# A minibinder against an Activator of Hsp90 ATPase homolog 1-like protein

The surface that the binder covers is formed mainly by a helix and two loops of the Activator of Hsp90 ATPase homolog 1-like protein from Cytophagales. It mixes nonpolar side chains with histidines, serines and basic residues.

Target sequence: METSYSILIHARPESVWAALTEPAQMIRWMGDPEMRLEVETDWLPGSPVIVRGFHHVSFENRGTVLAAEKNRRLEYTHLSSVSRLRDIPENHTVFSFLLTPEKEHTLLALSLRNFPTESIRKHFEFYWPATLTILKEVAEENVNDSL

Starting binder, 63 residues: MTEEERIAADILKVLRKMYPNVPEETIKEAIKEAGDYIKSQGYEPLYFGQYLKGIEIIEEKLK

Backbone model:
């Protein structure tokens, strides 16, 4: 099963890419500030992507970079420690971002695939639409700062 | 308020948004059932585990 979303971001692909991949920007849209998120990755294909935080308990989201094509395509896997599922590829959800330039803007498409449980699928279908709106705001804020 | 009650209240806030057409009492029941299930398995009902189990229970009630 695959779920898709798209959002028009009023920023160039370079600004959207920075928001998607720079840890200091990622922590601004991935969750609430009180979770004190920390992101660890070099975005090299095959390397880990790790997000740590706290929400009633410490948690760690861990995945593998599948693709990182600057300003065009970002793909990585995700499994949270709180799922209590074995850390094997079959239990990872894949996040796939595609950036398409549209004049001075970017059409950001997100597709999600492979849901190990129905609850995880429902959680992501609730999480991502709102989160993409925040990501849009973060990406657009950098353009405004440069003016 | 106990930590368990605080966690359940936080879960309710999210699940009400996720299931706006499900009666709040049904959501509260699912959260409690989720917590009871986790305790029956020998674990503490931590936020995210109870949240995911609560979703499972609500989805089963909707089928």
């Amino acid at each position: 099963m695959e779920t898709s979303y798209s959002i028009l971001i009023h920023a160039r692909p370079e600004s959207v890419w920075a928001a998607l991949t720079e840890p200091a920007q990622m922590i601004r849209w991935m969750g609430d500030p009180e979770m004190r998120l920390e992101v660890e990755t070099d975005w090299l294909p095959g390397s880990p992507v790790i997000v740590r935080g706290f929400h009633h308990v410490s948690f760690e989201n861990r995945g593998t970079v599948l693709a990182a094509e600057k300003n065009r395509r970002l793909e990585y896997t995700h499994l949270s420690s709180v799922s209590r599922l074995r850390d094997i590829p079959e239990n990872h959800t894949v996040f796939s971002f595609l950036l398409t330039p549209e004049k001075e803007h970017t059409l950001l498409a997100l597709s999600l695939r492979n849901f190990p449980t129905e609850s995880i699928r429902k959680h992501f279908e609730f999480y991502w639409p709102a989160t993409l709106t925040i990501l849009k705001e973060v990406a657009e804020e950098n353009v405004n700062d440069s003016l | 308020m106990t930590e368990e009650e605080r966690i359940a209240a936080d879960i309710l806030k999210v699940l009400r948004k996720m299931y706006p057409n499900v009666p709040e009492e049904t959501i509260k029941e699912a959260i409690k059932e989720a917590g009871d299930y986790i305790k029956s398995q020998g674990y503490e009902p931590l936020y995210f585990g109870q949240y995911l189990k609560g979703i499972e229970i609500i989805e089963e009630k909707l089928k």

The binder's first helix lies against target His56, in a loop, and Phe126, in the helix. Its third helix runs from target loop residues His55 and Val82 to Ser119, Lys122 and His123 on the target helix.

Each step makes one mutation in the parent, the best design so far, and is judged against it. All structures and outcomes are computed predictions, untested by experiment.

## The binder's third helix against the target helix

With I55H, the modelled interface deteriorates sharply. In the parent, binder Ile55 rests against target Ser119 and Lys122, whereas the histidine variant cannot be placed on the target with confidence. A flat, polar ring is probably a poor substitute for a branched hydrocarbon here, though there are no reliable new contacts to examine.

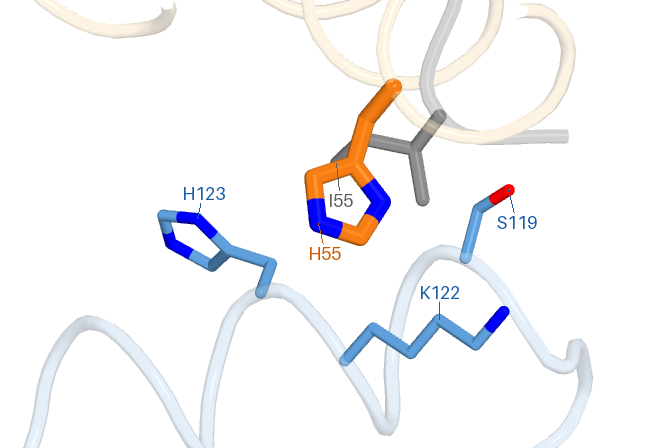
I55H beside target Ser119, Lys122 and His123, with the old side chain in gray, the new one in orange and target residues in blue. Only one of the repeated predictions is pictured each time, with dashes for its possible hydrogen bonds; some don't hold up in repeat predictions, and the text doesn't count them.

Y51F makes the modelled interface deteriorate greatly. Binder Tyr51 both lies against target His123 and forms a hydrogen bond with it. Phenylalanine keeps the packing but loses the bond, and a new contact between binder Met18 and target Lys122 does not compensate. The two side chains differ only by a hydroxyl, so that group appears to matter considerably.

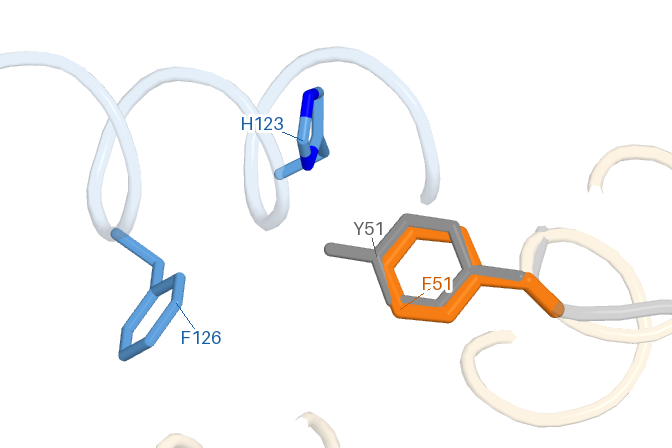
Y51F with target His123 and Phe126.

The step I55Q brings a large deterioration. The packing of binder Ile55 against target Ser119 and Lys122 gives way to a complex with no dependable arrangement. Glutamine is flexible where histidine has a rigid ring, which suggests that their shared polarity is part of the difficulty. The starting design remains the parent.

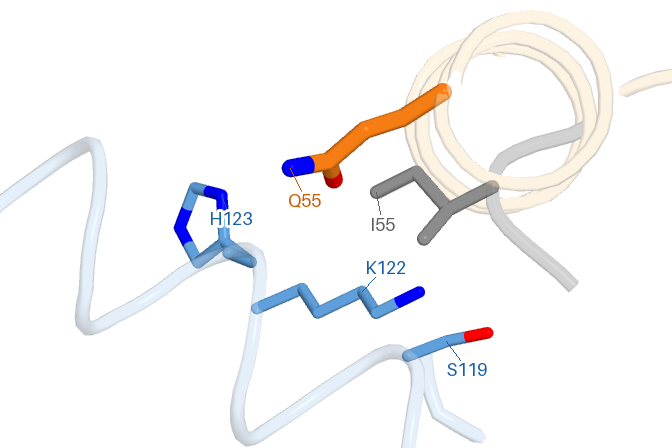
I55Q near target Ser119, Lys122 and His123.

## The target loops

With I38E, the modelled interface improves greatly. Ile38, in the binder's second helix, has no consistent contact with the target, but glutamate forms a salt bridge with target Arg84. A carboxylate complements arginine in both charge and hydrogen bonding, and the pair plausibly gives this helix an anchor of its own. The mutation is carried forward.

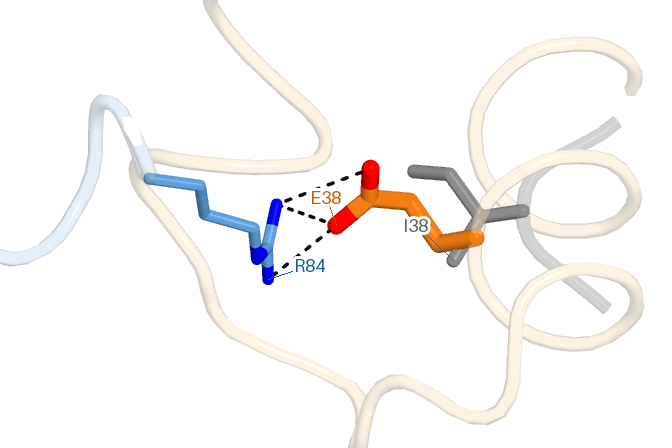
I38E and target Arg84.

The modelled interface deteriorates with F48L. Phe48, in the binder's third helix, touches target His55, Phe59 and Val82, and leucine retains only Val82. Binder Leu52 gains contact with target Ile120, but the smaller side chain at position 48 apparently leaves too much of the ring's surroundings uncovered.

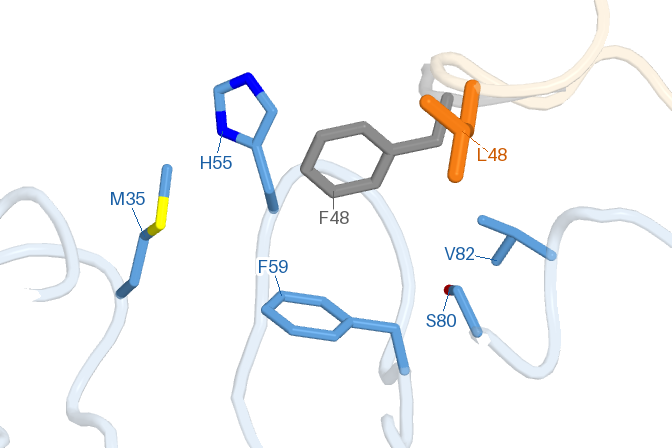
F48L among target Met35, His55, Phe59, Ser80 and Val82.

E38V causes a steep deterioration. The salt bridge from binder Glu38 to target Arg84 disappears, and valine, like the original isoleucine, finds no lasting partner on the target. The agreement between these nonpolar residues supports charge pairing as the source of glutamate's advantage.

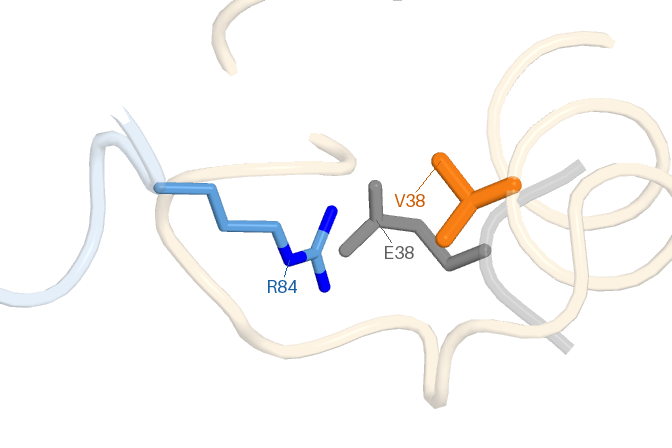
E38V and target Arg84.

After Y47F, the modelled interface is essentially unchanged. Either ring at this position in the binder's third helix sits against target His55 and His56. Unlike that of binder Tyr51, this hydroxyl forms no hydrogen bond to the target and seems dispensable, so the same substitution can mean quite different things a helical turn apart. The parent keeps Tyr47.

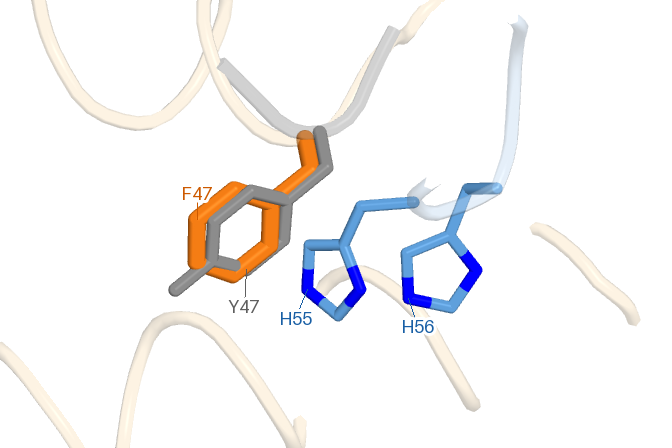
Y47F beside target His55 and His56.

With D10H, the modelled interface deteriorates severely. Asp10, in the binder's first helix, is hydrogen-bonded to target His56, while the replacement makes no persistent target contact. Histidine can form hydrogen bonds too, but its bulkier ring presumably cannot present a nitrogen at a suitable distance and angle.

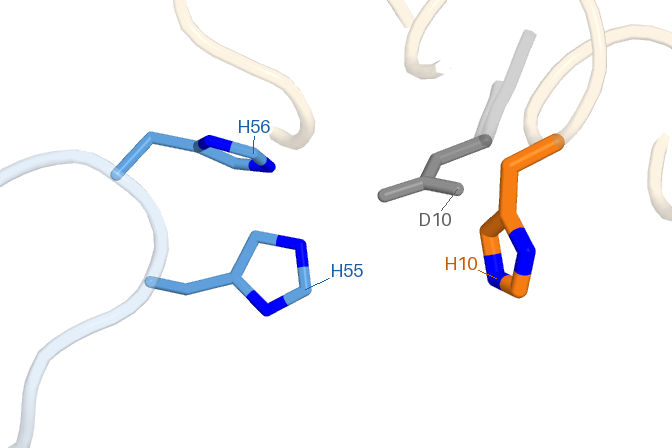
D10H beside target His55 and His56.

F48I leads the modelled interface to deteriorate. Like leucine, isoleucine holds on to target Val82 but loses the contacts that binder Phe48 makes with target His55 and Phe59. The same result from two differently branched side chains suggests that hydrophobicity alone is insufficient, and that the breadth of the aromatic ring counts.

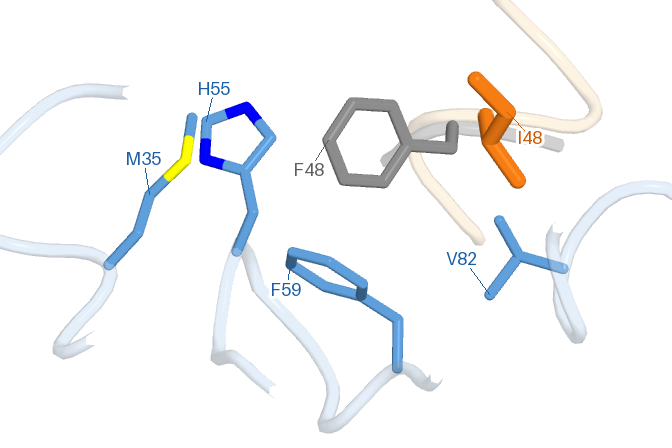
F48I among target Met35, His55, Phe59 and Val82.

## The binder's loops and first helix

The mutation Y19D produces a deterioration. Tyr19, in a binder loop, only grazes target Lys122, whereas aspartate forms a salt bridge with it. Binder Met18 also gains contact with that lysine, but binder Glu59 stops packing against it. The new carboxylate may compete for a residue that already has an acidic partner, so an added salt bridge need not be a net gain.

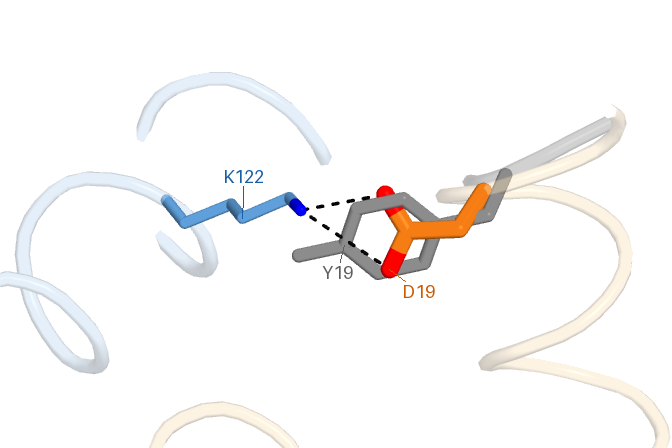
Y19D and target Lys122.

With D10Q, the modelled interface holds about level. Glutamine preserves the hydrogen bond that binder Asp10 makes to target His56, despite being longer and neutral. Taken with D10H, this implies that the bond matters more than the negative charge. Asp10 stays in the parent.

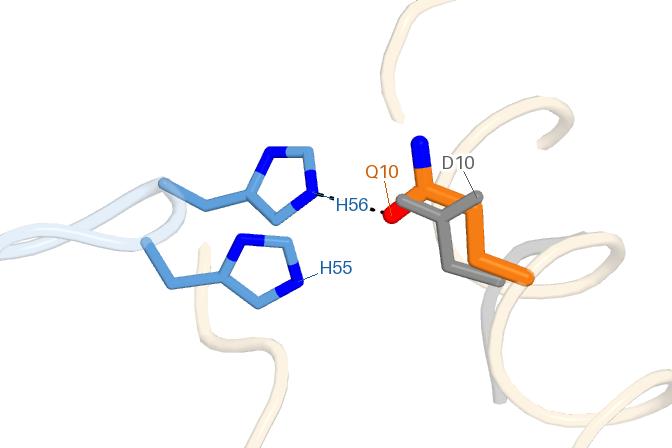
D10Q beside target His55 and His56.

P45Y makes no appreciable difference to the modelled interface. Pro45, in the loop before the binder's third helix, merely brushes target Val57, and tyrosine establishes no regular contact. A larger side chain seems to offer little where it finds no surface to cover, and the mutation is not retained.

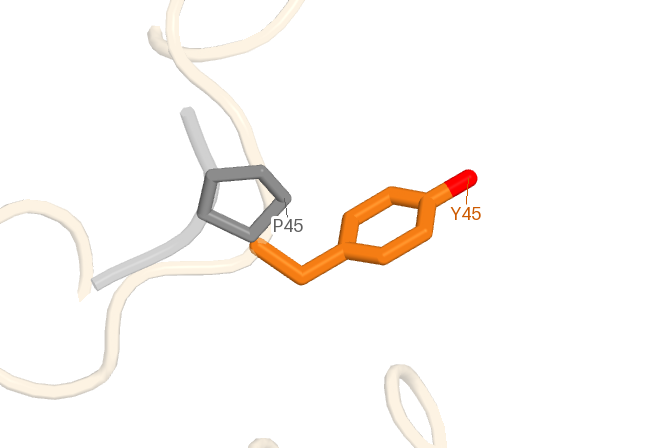
P45Y, with no target residue near enough to be drawn.

## Around target Lys122 and His123

The modelled interface deteriorates drastically with Y51S. Binder Tyr51 supplies both packing and a hydrogen bond to target His123, and with serine the binder's placement becomes uncertain. Serine has a hydroxyl but holds it close to the backbone. Together with Y51F, this points to a need for both parts of tyrosine, with the ring carrying the hydroxyl out to its partner.

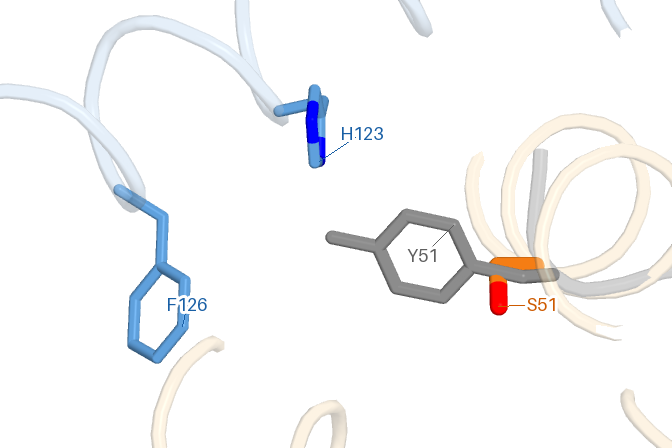
Y51S with target His123 and Phe126.

I55T results in a large deterioration. Threonine still touches target Ser119 and Lys122, as binder Ile55 does, and binder Met18 gains contact with the same lysine, so the contacts alone do not explain the loss. Threonine keeps isoleucine's branching but is smaller and polar. As with histidine and glutamine, the likely cost is the loss of well-fitted nonpolar surface.

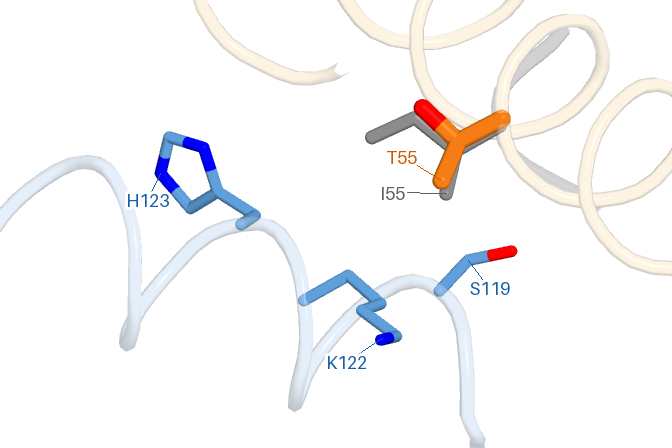
I55T near target Ser119, Lys122 and His123.

With E59D, the modelled interface improves. Glu59, in the binder's third helix, lies against target Lys122 and forms a salt bridge with it, but is also close to the like charge of target Glu118. The shorter aspartate keeps both interactions with the lysine without that close approach, probably easing repulsion. Farther away, binder Phe48 exchanges target His55 and Phe59 for Ser83 and His123, and binder Leu46 reaches target Arg84, so repacking may also contribute. Asp59 joins Glu38 in the new parent.

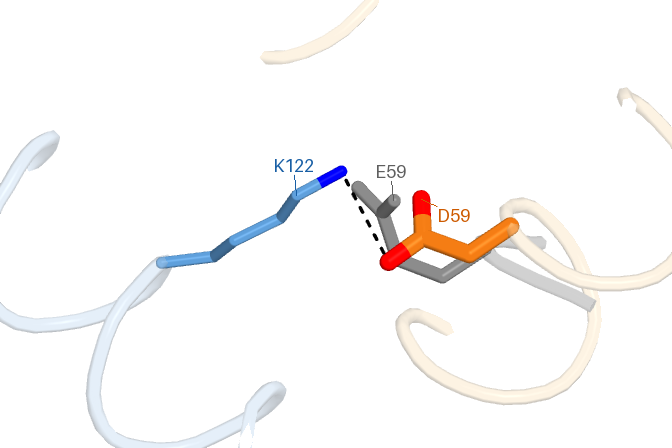
E59D and target Lys122.

## Around target His56, Val82 and Arg84

I7N causes the modelled interface to deteriorate. Ile7, in the binder's first helix, leans on target His56, and asparagine keeps that contact while adding a hydrogen bond. However, binder Glu3 loses its own bond to the same histidine. Binder Leu46 also leaves target Arg84, and binder Phe48 trades target Ser83 for His55. The new bond appears to displace an existing one while unsettling the packing elsewhere.

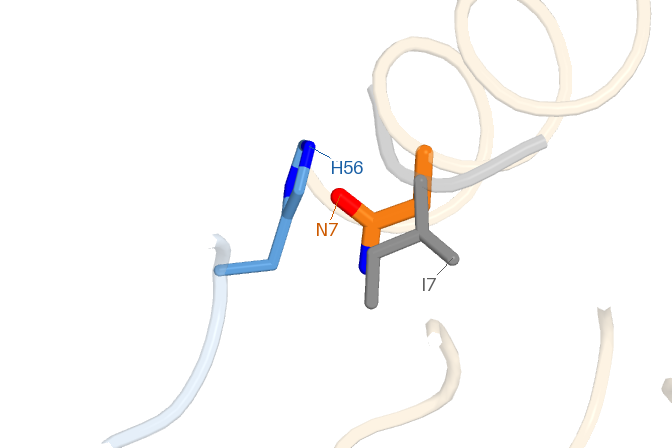
I7N and target His56.

Deterioration follows L46F. Leu46, in the loop before the binder's third helix, contacts target Val57, Val82 and Arg84, and phenylalanine reaches the same residues. The contacts therefore leave the result unexplained, although the larger, flatter ring may fit less comfortably among them. The parent keeps leucine.

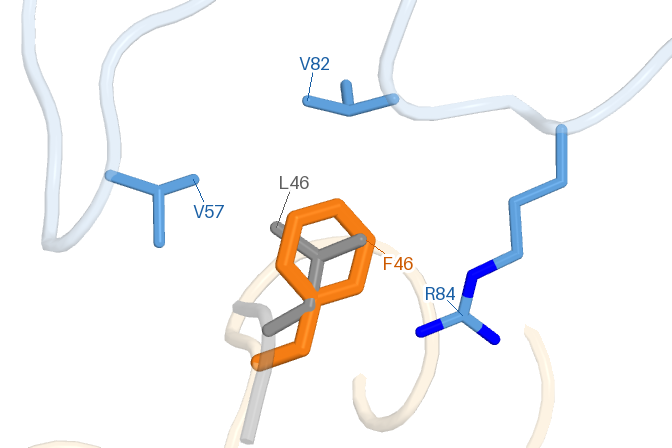
L46F among target Val57, Val82 and Arg84.

The modelled interface improves with G49P. Gly49, near the beginning of the binder's third helix, scarcely reaches target Val82 and Arg84, whereas proline settles against the arginine. Binder Leu46 gives up its contact with that residue, and binder Phe48 gains one with target Ser80. Proline is often tolerated in the first turn of a helix, and here it may both add packing surface and stiffen the backbone. The mutation is kept.

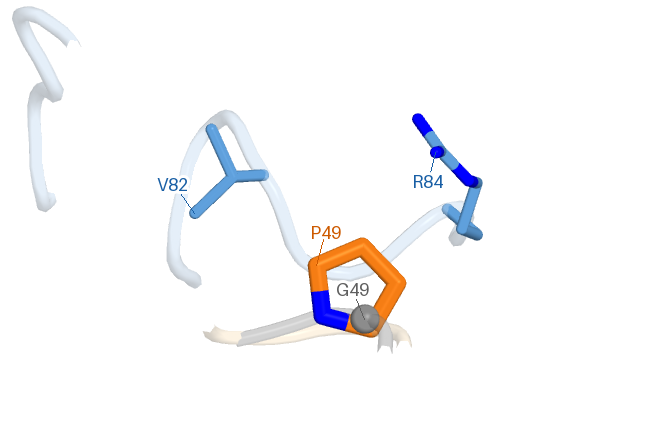
G49P beside target Val82 and Arg84.

## The interface as a whole

The best design overall is I38E/G49P/E59D. Its modelled interface is greatly improved over that of the starting design and is predicted with confidence.

Final sequence: MTEEERIAADILKVLRKMYPNVPEETIKEAIKEAGDYEKSQGYEPLYFPQYLKGIEIIDEKLK

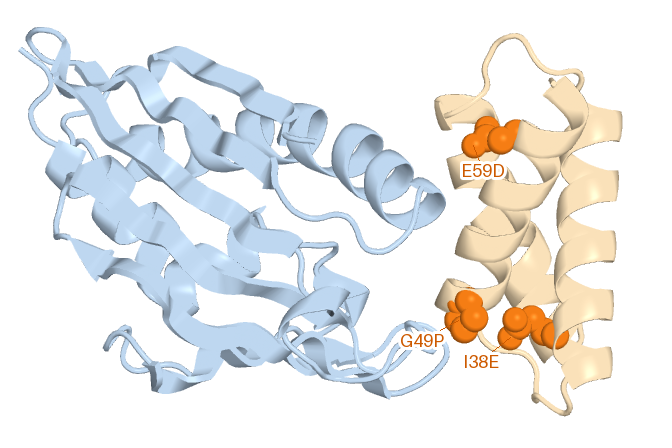
The whole final complex, with the target in pale blue, the binder in pale orange and the side chains that differ from the start as orange spheres.

Against the target helix, the predictions favor binder Tyr51, with both ring and hydroxyl available to target His123, and nonpolar binder Ile55 against target Ser119 and Lys122. A short acidic residue at binder position 59 pairs with that lysine while keeping clear of target Glu118.

At the target loops, they favor binder Glu38 and Pro49 as charged and nonpolar partners for target Arg84. The neighbouring binder positions do best with an aromatic ring at 48 and leucine at 46. Target His56 is well served by a nonpolar residue at binder position 7, a hydrogen-bonding aspartate or glutamine at 10, and either tyrosine or phenylalanine at 47. Binder Val14, Lys17 and Met18 cover target Phe126, although no step tests them.

The binder changes that the predictions disfavor most are polar residues at 55, removal of the ring or hydroxyl at 51, nonpolar residues at 38 and histidine at 10. Aliphatic residues at 48 and phenylalanine at 46 carry a smaller cost. So do aspartate at 19 and asparagine at 7, each of which adds a polar interaction with a target residue that already has a partner.